# A minibinder for an Ig-like domain-containing protein

Target, an Ig-like domain-containing protein: MMQQDQDPRFALIEISAQSWAIHDLHYPDGDHRRVVCRIYADTPADVEVLWLRDLPLALRYPAVDDVLESVRQFQNASRATRPIPIPHRPPPSVRRREGR

Starting binder: HNYYSRGEVEEMLRRFQQAIEDYLALLSRYRVTGEEPYEVLESMLDVYHELKKGIRRSETDEVYLEPSVIHNFYLSMERASERARRARRAARRQ

The predicted pose of the binder on its target:
């Protein structure tokens, strides 16, 4: 069930038949911080996510809408508590998010 | 030729990921905005994805990459470098 925040802060943008982006509408067009991630559907089984933000979220999801829901749920949790520092440490790892 | 060793593609991935991170840091540091800097970022992300896809689909130590992926690899690196030069020049004028 979708949260009833009524603030459509995040939008799912279709880029092609096999790719999408999630935009944070808090930032204006042309601001690189607006892009939360890119999503790719290379197979019908799942989608792969390339995160531009250092979020503690999964790298693969069953469907595109699951990615958007995950971002929204994370945002709602952050609004309910103090802002969470994004990096735990400055690893050289590259937008890769290990779910474990 | 369109075939690369897995190690070559993994190095391309590492190099390109570093370039993307450097580019994002530059956009933030110099407060660069506009549609063109965003389009450069998008092209870099698409290339990065194509490199990962090539590795994932390979069942051998050889990785197939479409010629356009290689072209776009170099093109987007060049565009990011040019954007970086322009940003540094503009900052000197402030």
């Amino acid at each position: 069930m979708m949260q009833q925040d009524q603030d459509p802060r995040f939008a799912l943008i279709e880029i092609s038949a096999q790719s999408w982006a999630i935009h944070d509408l808090h930032y204006p067009d042309g601001d690189h911080r607006r892009v939360v991630c890119r999503i790719y559907a290379d197979t019908p089984a799942d989608v792969e996510v390339l995160w531009l933000r250092d979020l503690p979220l999964a790298l693969r999801y069953p469907a595109v809408d699951d990615v958007l829901e995950s971002v929204r749920q994370f945002q709602n949790a952050s609004r309910a508590t103090r802002p969470i520092p994004i990096p735990h440490r400055p690893p050289p790892s590259v937008r890769r998010r290990e779910g474990r | 030729h369109n075939y690369y060793s897995r190690g070559e593609v993994e190095e391309m991935l590492r190099r390109f990921q570093q370039a993307i991170e450097d580019y994002l840091a530059l956009l933030s540091r110099y407060r660069v905005t506009g549609e063109e800097p965003y389009e450069v970022l998008e092209s870099m992300l698409d290339v990065y994805h194509e490199l990962k896809k090539g590795i994932r689909r390979s069942e051998t130590d050889e990785v197939y990459l479409e010629p356009s992926v290689i072209h776009n690899f170099y093109l987007s690196m060049e565009r990011a470098s040019e954007r970086a030069r322009r940003a540094r020049r503009a900052a000197r004028r402030q």

All structures and effects on binding described here come from computation rather than measurement.

## Helix 1 and the early turns of helix 2

With the starting binder as the template, what does L41->V do in helix 2? The modelled interaction gets weaker. Leucine only grazes target H32 and L52, and the variant has no reliable bound structure. Valine is shorter and less comfortable in a helix, either of which could matter.

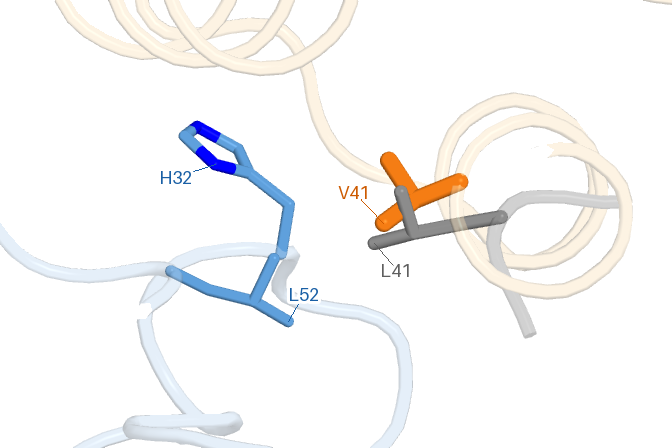
L41->V, with the old side chain in gray, the new one in orange, and target H32 and L52 in blue. Throughout, dashed lines are the polar contacts of just the one model drawn; the text goes by what most predictions agree on, which may be fewer bonds.

How does the binder take I20->F, an aromatic ring in helix 1? Computed binding stays about level, and the template is kept. I20 has no consistent partner on the target, and the variant's placement is uncertain, so contacts cannot explain the tolerance.

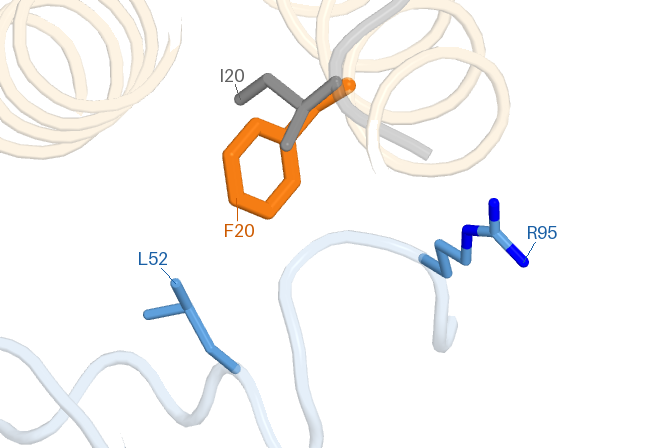
I20->F, shown with target L52 and R95.

What if position 41 carries a charge, as in L41->R? This variant is predicted to bind more weakly. Its contacts are uncertain, but leucine's light touch on target H32 and L52 may mark a partly sheltered site, where a charge would be costly.

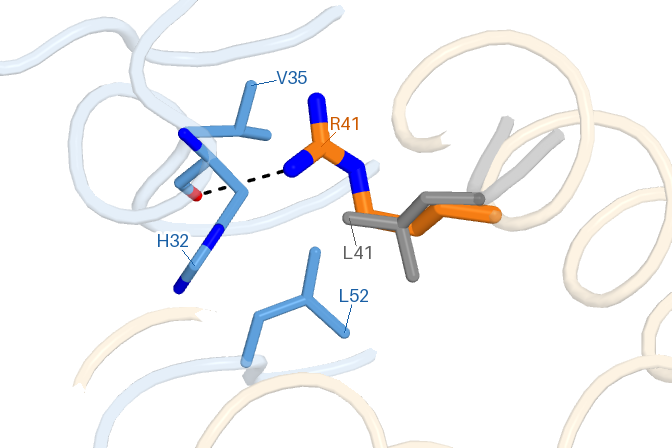
L41->R, shown with target H32, V35 and L52.

One position along, what comes of the charge reversal E42->R? Computed binding goes down. The glutamate forms a salt bridge with target R38. No dependable complex emerges for the variant, though two neighboring arginines would be expected to repel.

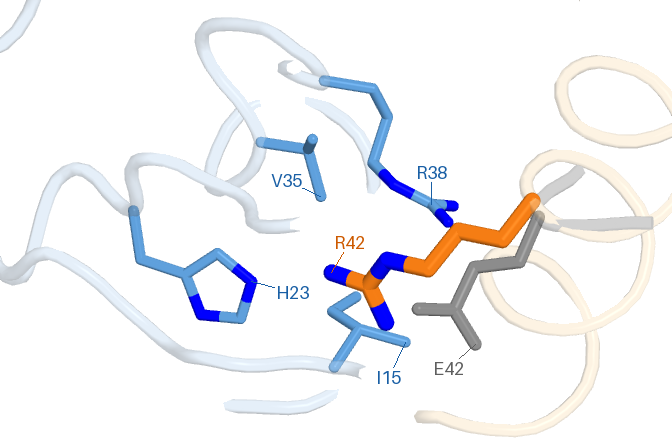
E42->R overlaid on the template's pose, with target I15, H23, V35 and R38.

Does moving a side chain's branch point, through I20->L, matter? The variant scores below the template. Isoleucine makes no lasting target contact here, and the leucine version cannot be placed with confidence, so the cause remains open.

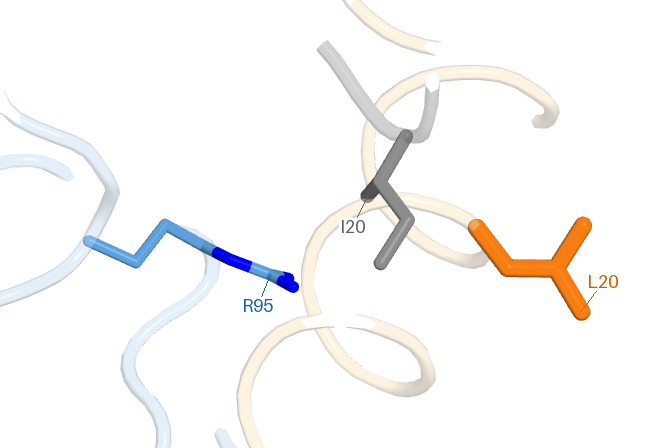
I20->L overlaid on the template's pose, with target R95.

And I20->P at the same site? It is predicted to destabilize the complex. There is no regular contact to lose and no trustworthy new arrangement to inspect. Proline lacks the backbone hydrogen that a helix uses for bonding, so it may distort helix 1.

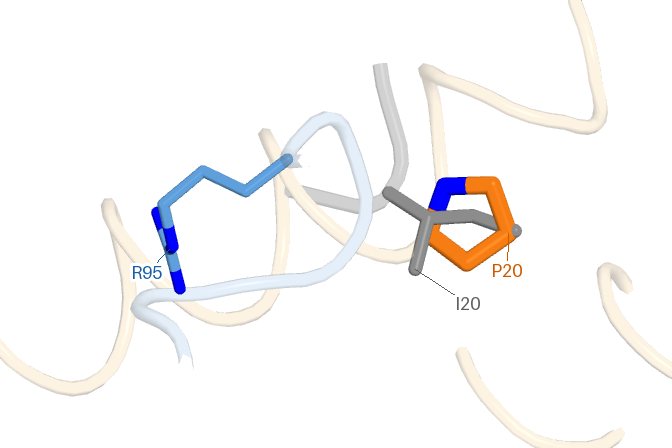
I20->P, shown with target R95.

## The loop and its flanking helices

In the loop after helix 1, what follows from V32->T? The modelled interaction weakens. Valine brushes target G30, while threonine's contacts are unresolved. The two have similar shapes, which suggests that the added polarity is responsible, though so faint a contact is thin evidence.

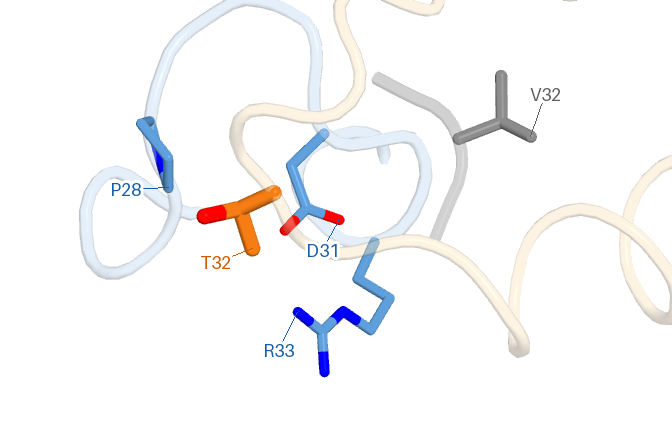
V32->T overlaid on the template's pose, with target P28, D31 and R33.

How does the middle of helix 2 respond to L45->E? Predicted binding is weaker. Leucine rests against target R38 and L52 and shares a backbone hydrogen bond with target Y40. The variant finds no clear binding position. Although glutamate might pair with the arginine, this spot appears to call for nonpolar packing.

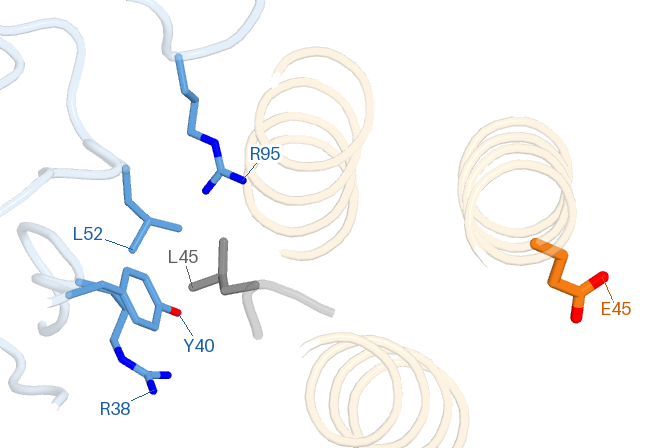
L45->E overlaid on the template's pose, with target R38, Y40, L52 and R95.

Farther along that helix, what does R56->E bring? Computed binding falls. Arginine forms salt bridges with target D42 and E48, despite lying near the like charge of target R60. The variant's geometry is uncertain, but facing two acids probably costs glutamate more than it could gain from that arginine.

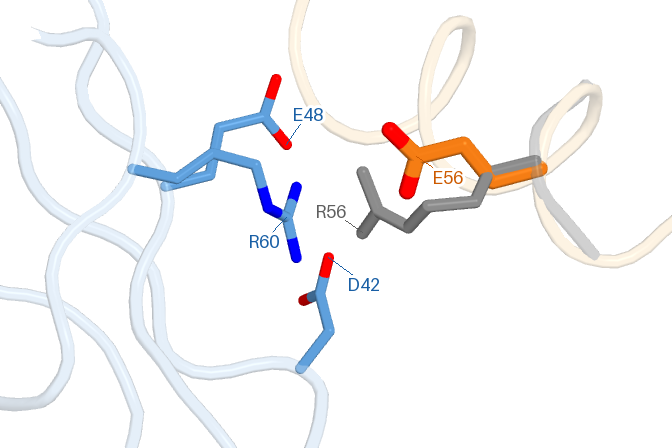
R56->E overlaid on the template's pose, with target D42, E48 and R60.

What about K52->D, one turn earlier? It scores below the template. Lysine pairs with target E48, and the variant yields no convincing complex. Aspartate presumably turns attraction into repulsion, and it also offers much less side chain to pack.

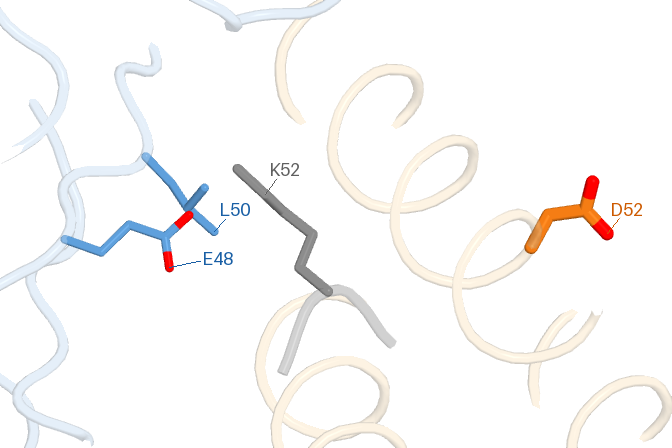
K52->D overlaid on the template's pose, with target E48 and L50.

Back in helix 1, how does L27->R fare? The substitution is predicted to destabilize the complex. Leucine lies against target H32. Where arginine would settle is unclear, but a long, charged chain is plausibly a poorer partner for that ring.

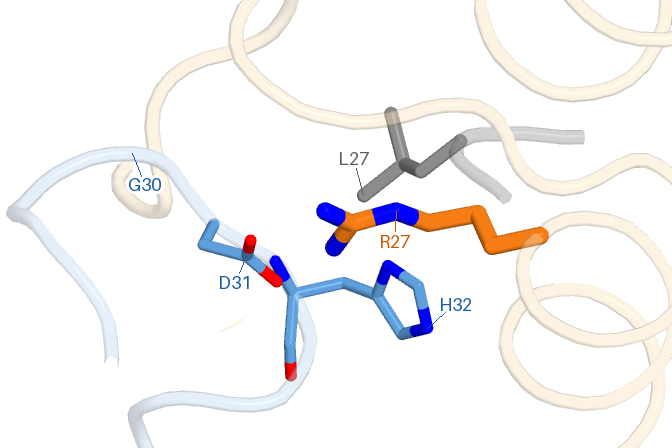
L27->R, shown with target G30, D31 and H32.

What does lysine do in helix 2, with L41->K? The modelled interaction gets weaker. The variant cannot be positioned reliably, leaving the fate of leucine's glancing contacts with target H32 and L52 unknown. Since valine and arginine also fall short, leucine's shape and nonpolar character may both count, perhaps within the binder's own fold.

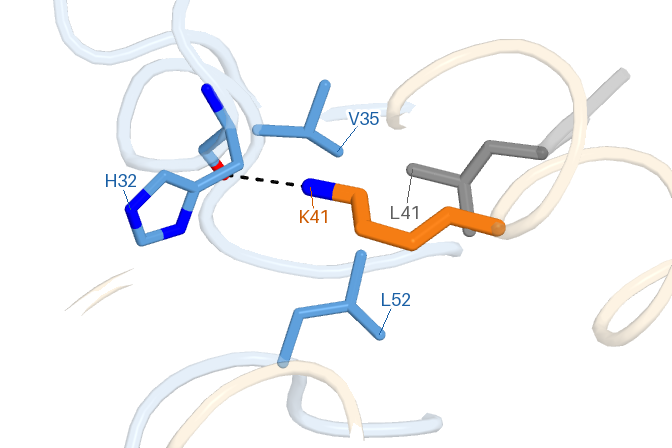
L41->K, shown with target H32, V35 and L52.

## The target-facing side of helix 2

What happens when Y48->V trades a ring for a small branched group? The variant is predicted to bind more tightly and becomes the template. Valine meets L50 on a target strand, as tyrosine does, while binder H49 loses its hydrogen bond to target D42. The contacts alone do not explain the gain, though a compact nonpolar group may fit the leucine better.

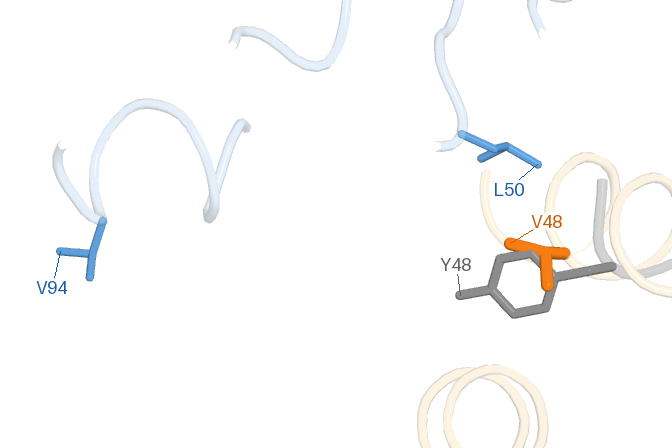
Y48->V, shown with target L50 and V94.

On this template, does K52->R make a difference? Computed binding is essentially unchanged, so lysine stays. Here the lysine leans on target L50. Arginine keeps that contact and adds a salt bridge to target E48, but the binder also shifts on the target. An extra salt bridge need not bring a net gain.

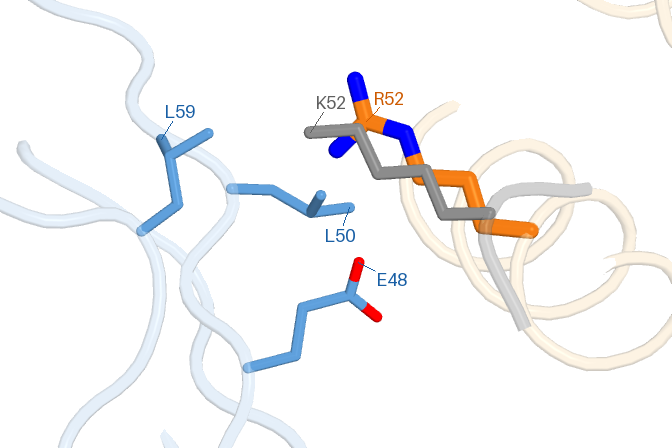
K52->R, shown with target E48, L50 and L59.

How about the opposite exchange, R56->K? This variant scores below the template. Arginine bridges target D42 and E48, whereas the lysine version has no well-defined placement. Positive charge alone seems insufficient, perhaps because arginine's longer reach and broad guanidinium group let it engage both acids.

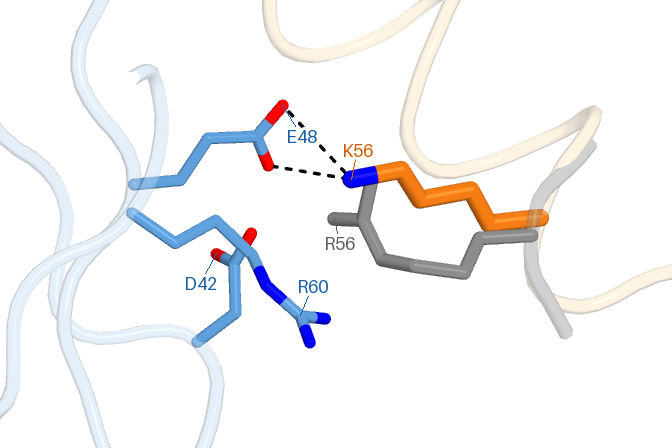
R56->K, shown with target D42, E48 and R60.

Near the beginning of helix 2, what is the effect of Y38->L? The modelled interaction gets much stronger, and the substitution joins the template. Tyrosine sits against target V35, while leucine nestles against target G30 and H32. Binder S28 also gains a hydrogen bond to that histidine, suggesting that the smaller side chain lets both helices settle around it.

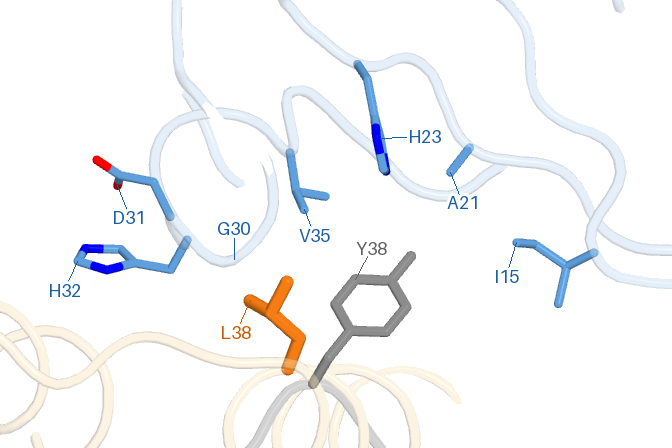
Y38->L, shown with target residues including G30, H32 and V35.

What if E42->G removes a side chain altogether? Computed binding goes up sharply, and this variant becomes the template. By this stage the glutamate merely rests against target R38, without a salt bridge. Glycine skims target R38 and Y40, and binder L45 gains contact with target L50. Less bulk probably lets the helix seat better on the target's strands, which would also fit the earlier result with bulky arginine.

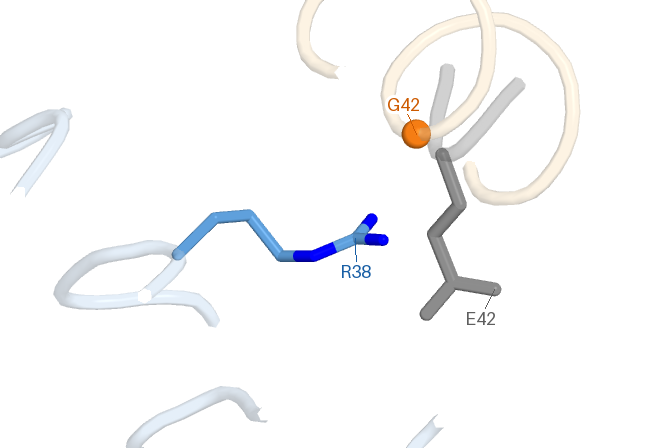
E42->G, shown with target R38.

## Helices 3 and 1

Does R83->I in helix 3 alter anything? Predicted binding holds about steady, and the template is retained. Neither residue keeps any contact with the target, which likely explains the indifference.

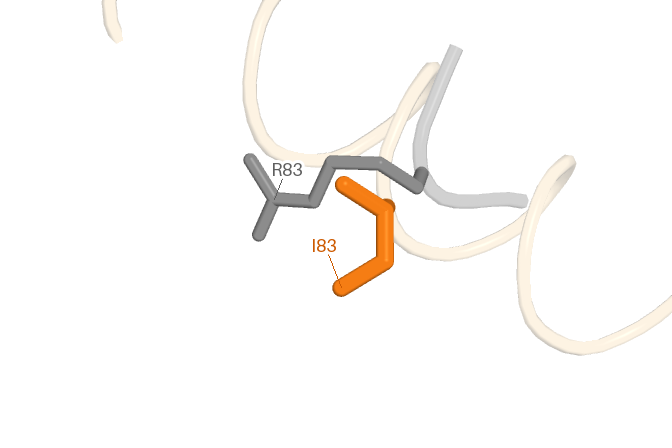
R83->I, with no target residue near enough to draw.

How does L24->H play out in helix 1? The variant is predicted to bind more weakly and is set aside. Both side chains press against target H32, but the backbone hydrogen bond between binder L45 and target Y40 disappears. The polar ring may nudge the binder enough to disturb the neighboring helix's fit.

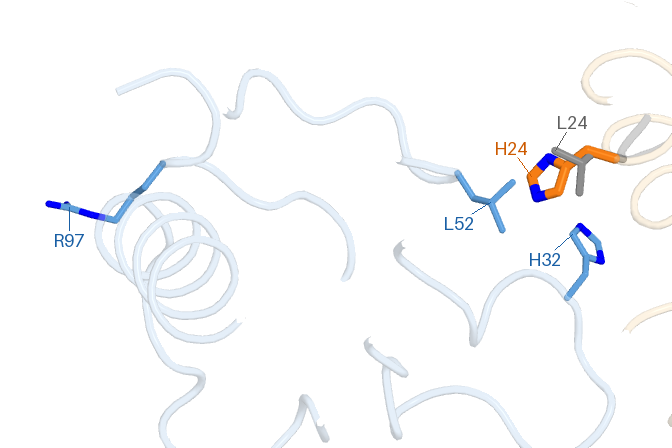
L24->H, shown with target H32, L52 and R97.

## The whole interface

The best design carries Y38->L/E42->G/Y48->V. It is predicted to bind far more tightly than the starting binder, and its interface is modelled with confidence.

Final binder: HNYYSRGEVEEMLRRFQQAIEDYLALLSRYRVTGEEPLEVLGSMLDVVHELKKGIRRSETDEVYLEPSVIHNFYLSMERASERARRARRAARRQ

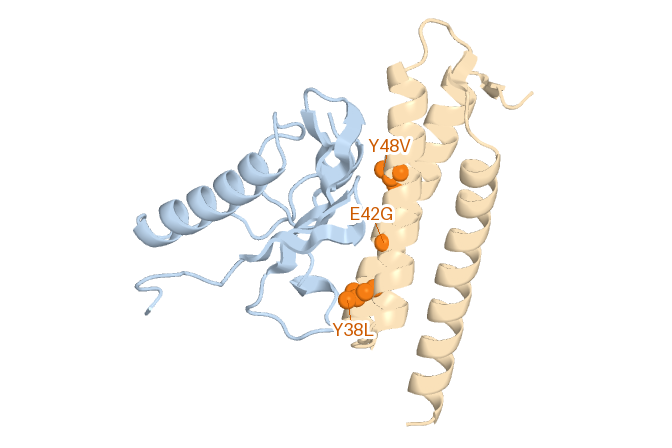
The final complex, with the target in pale blue, the binder in pale orange, and side chains that differ from the start as orange spheres.

Around target H32, the predictions favor leucines at binder positions 24, 27 and 38. Binder S28 adds a hydrogen bond to the histidine, and binder G34 bonds backbone to backbone with target G30.

Along the target's strands, they favor modest bulk on helix 2: glycine at 42, leucine at 45 against target R38, L50 and L52, and valine at 48 against target L50. Polar contacts accompany this packing. Binder D46 engages target R38 and Y40, and binder H49 hydrogen-bonds to target E48, although no variant tests either position. Binder position 52 accepts lysine or arginine, while 56 prefers arginine for pairing with target D42 and E48.

The predictions argue against tyrosine at binder positions 38 and 48, acids at 45, 52 and 56, arginine at 27 and 42, histidine at 24 and threonine at 32. They also favor keeping binder L41, and isoleucine or phenylalanine at 20, even though these positions show little direct contact with the target.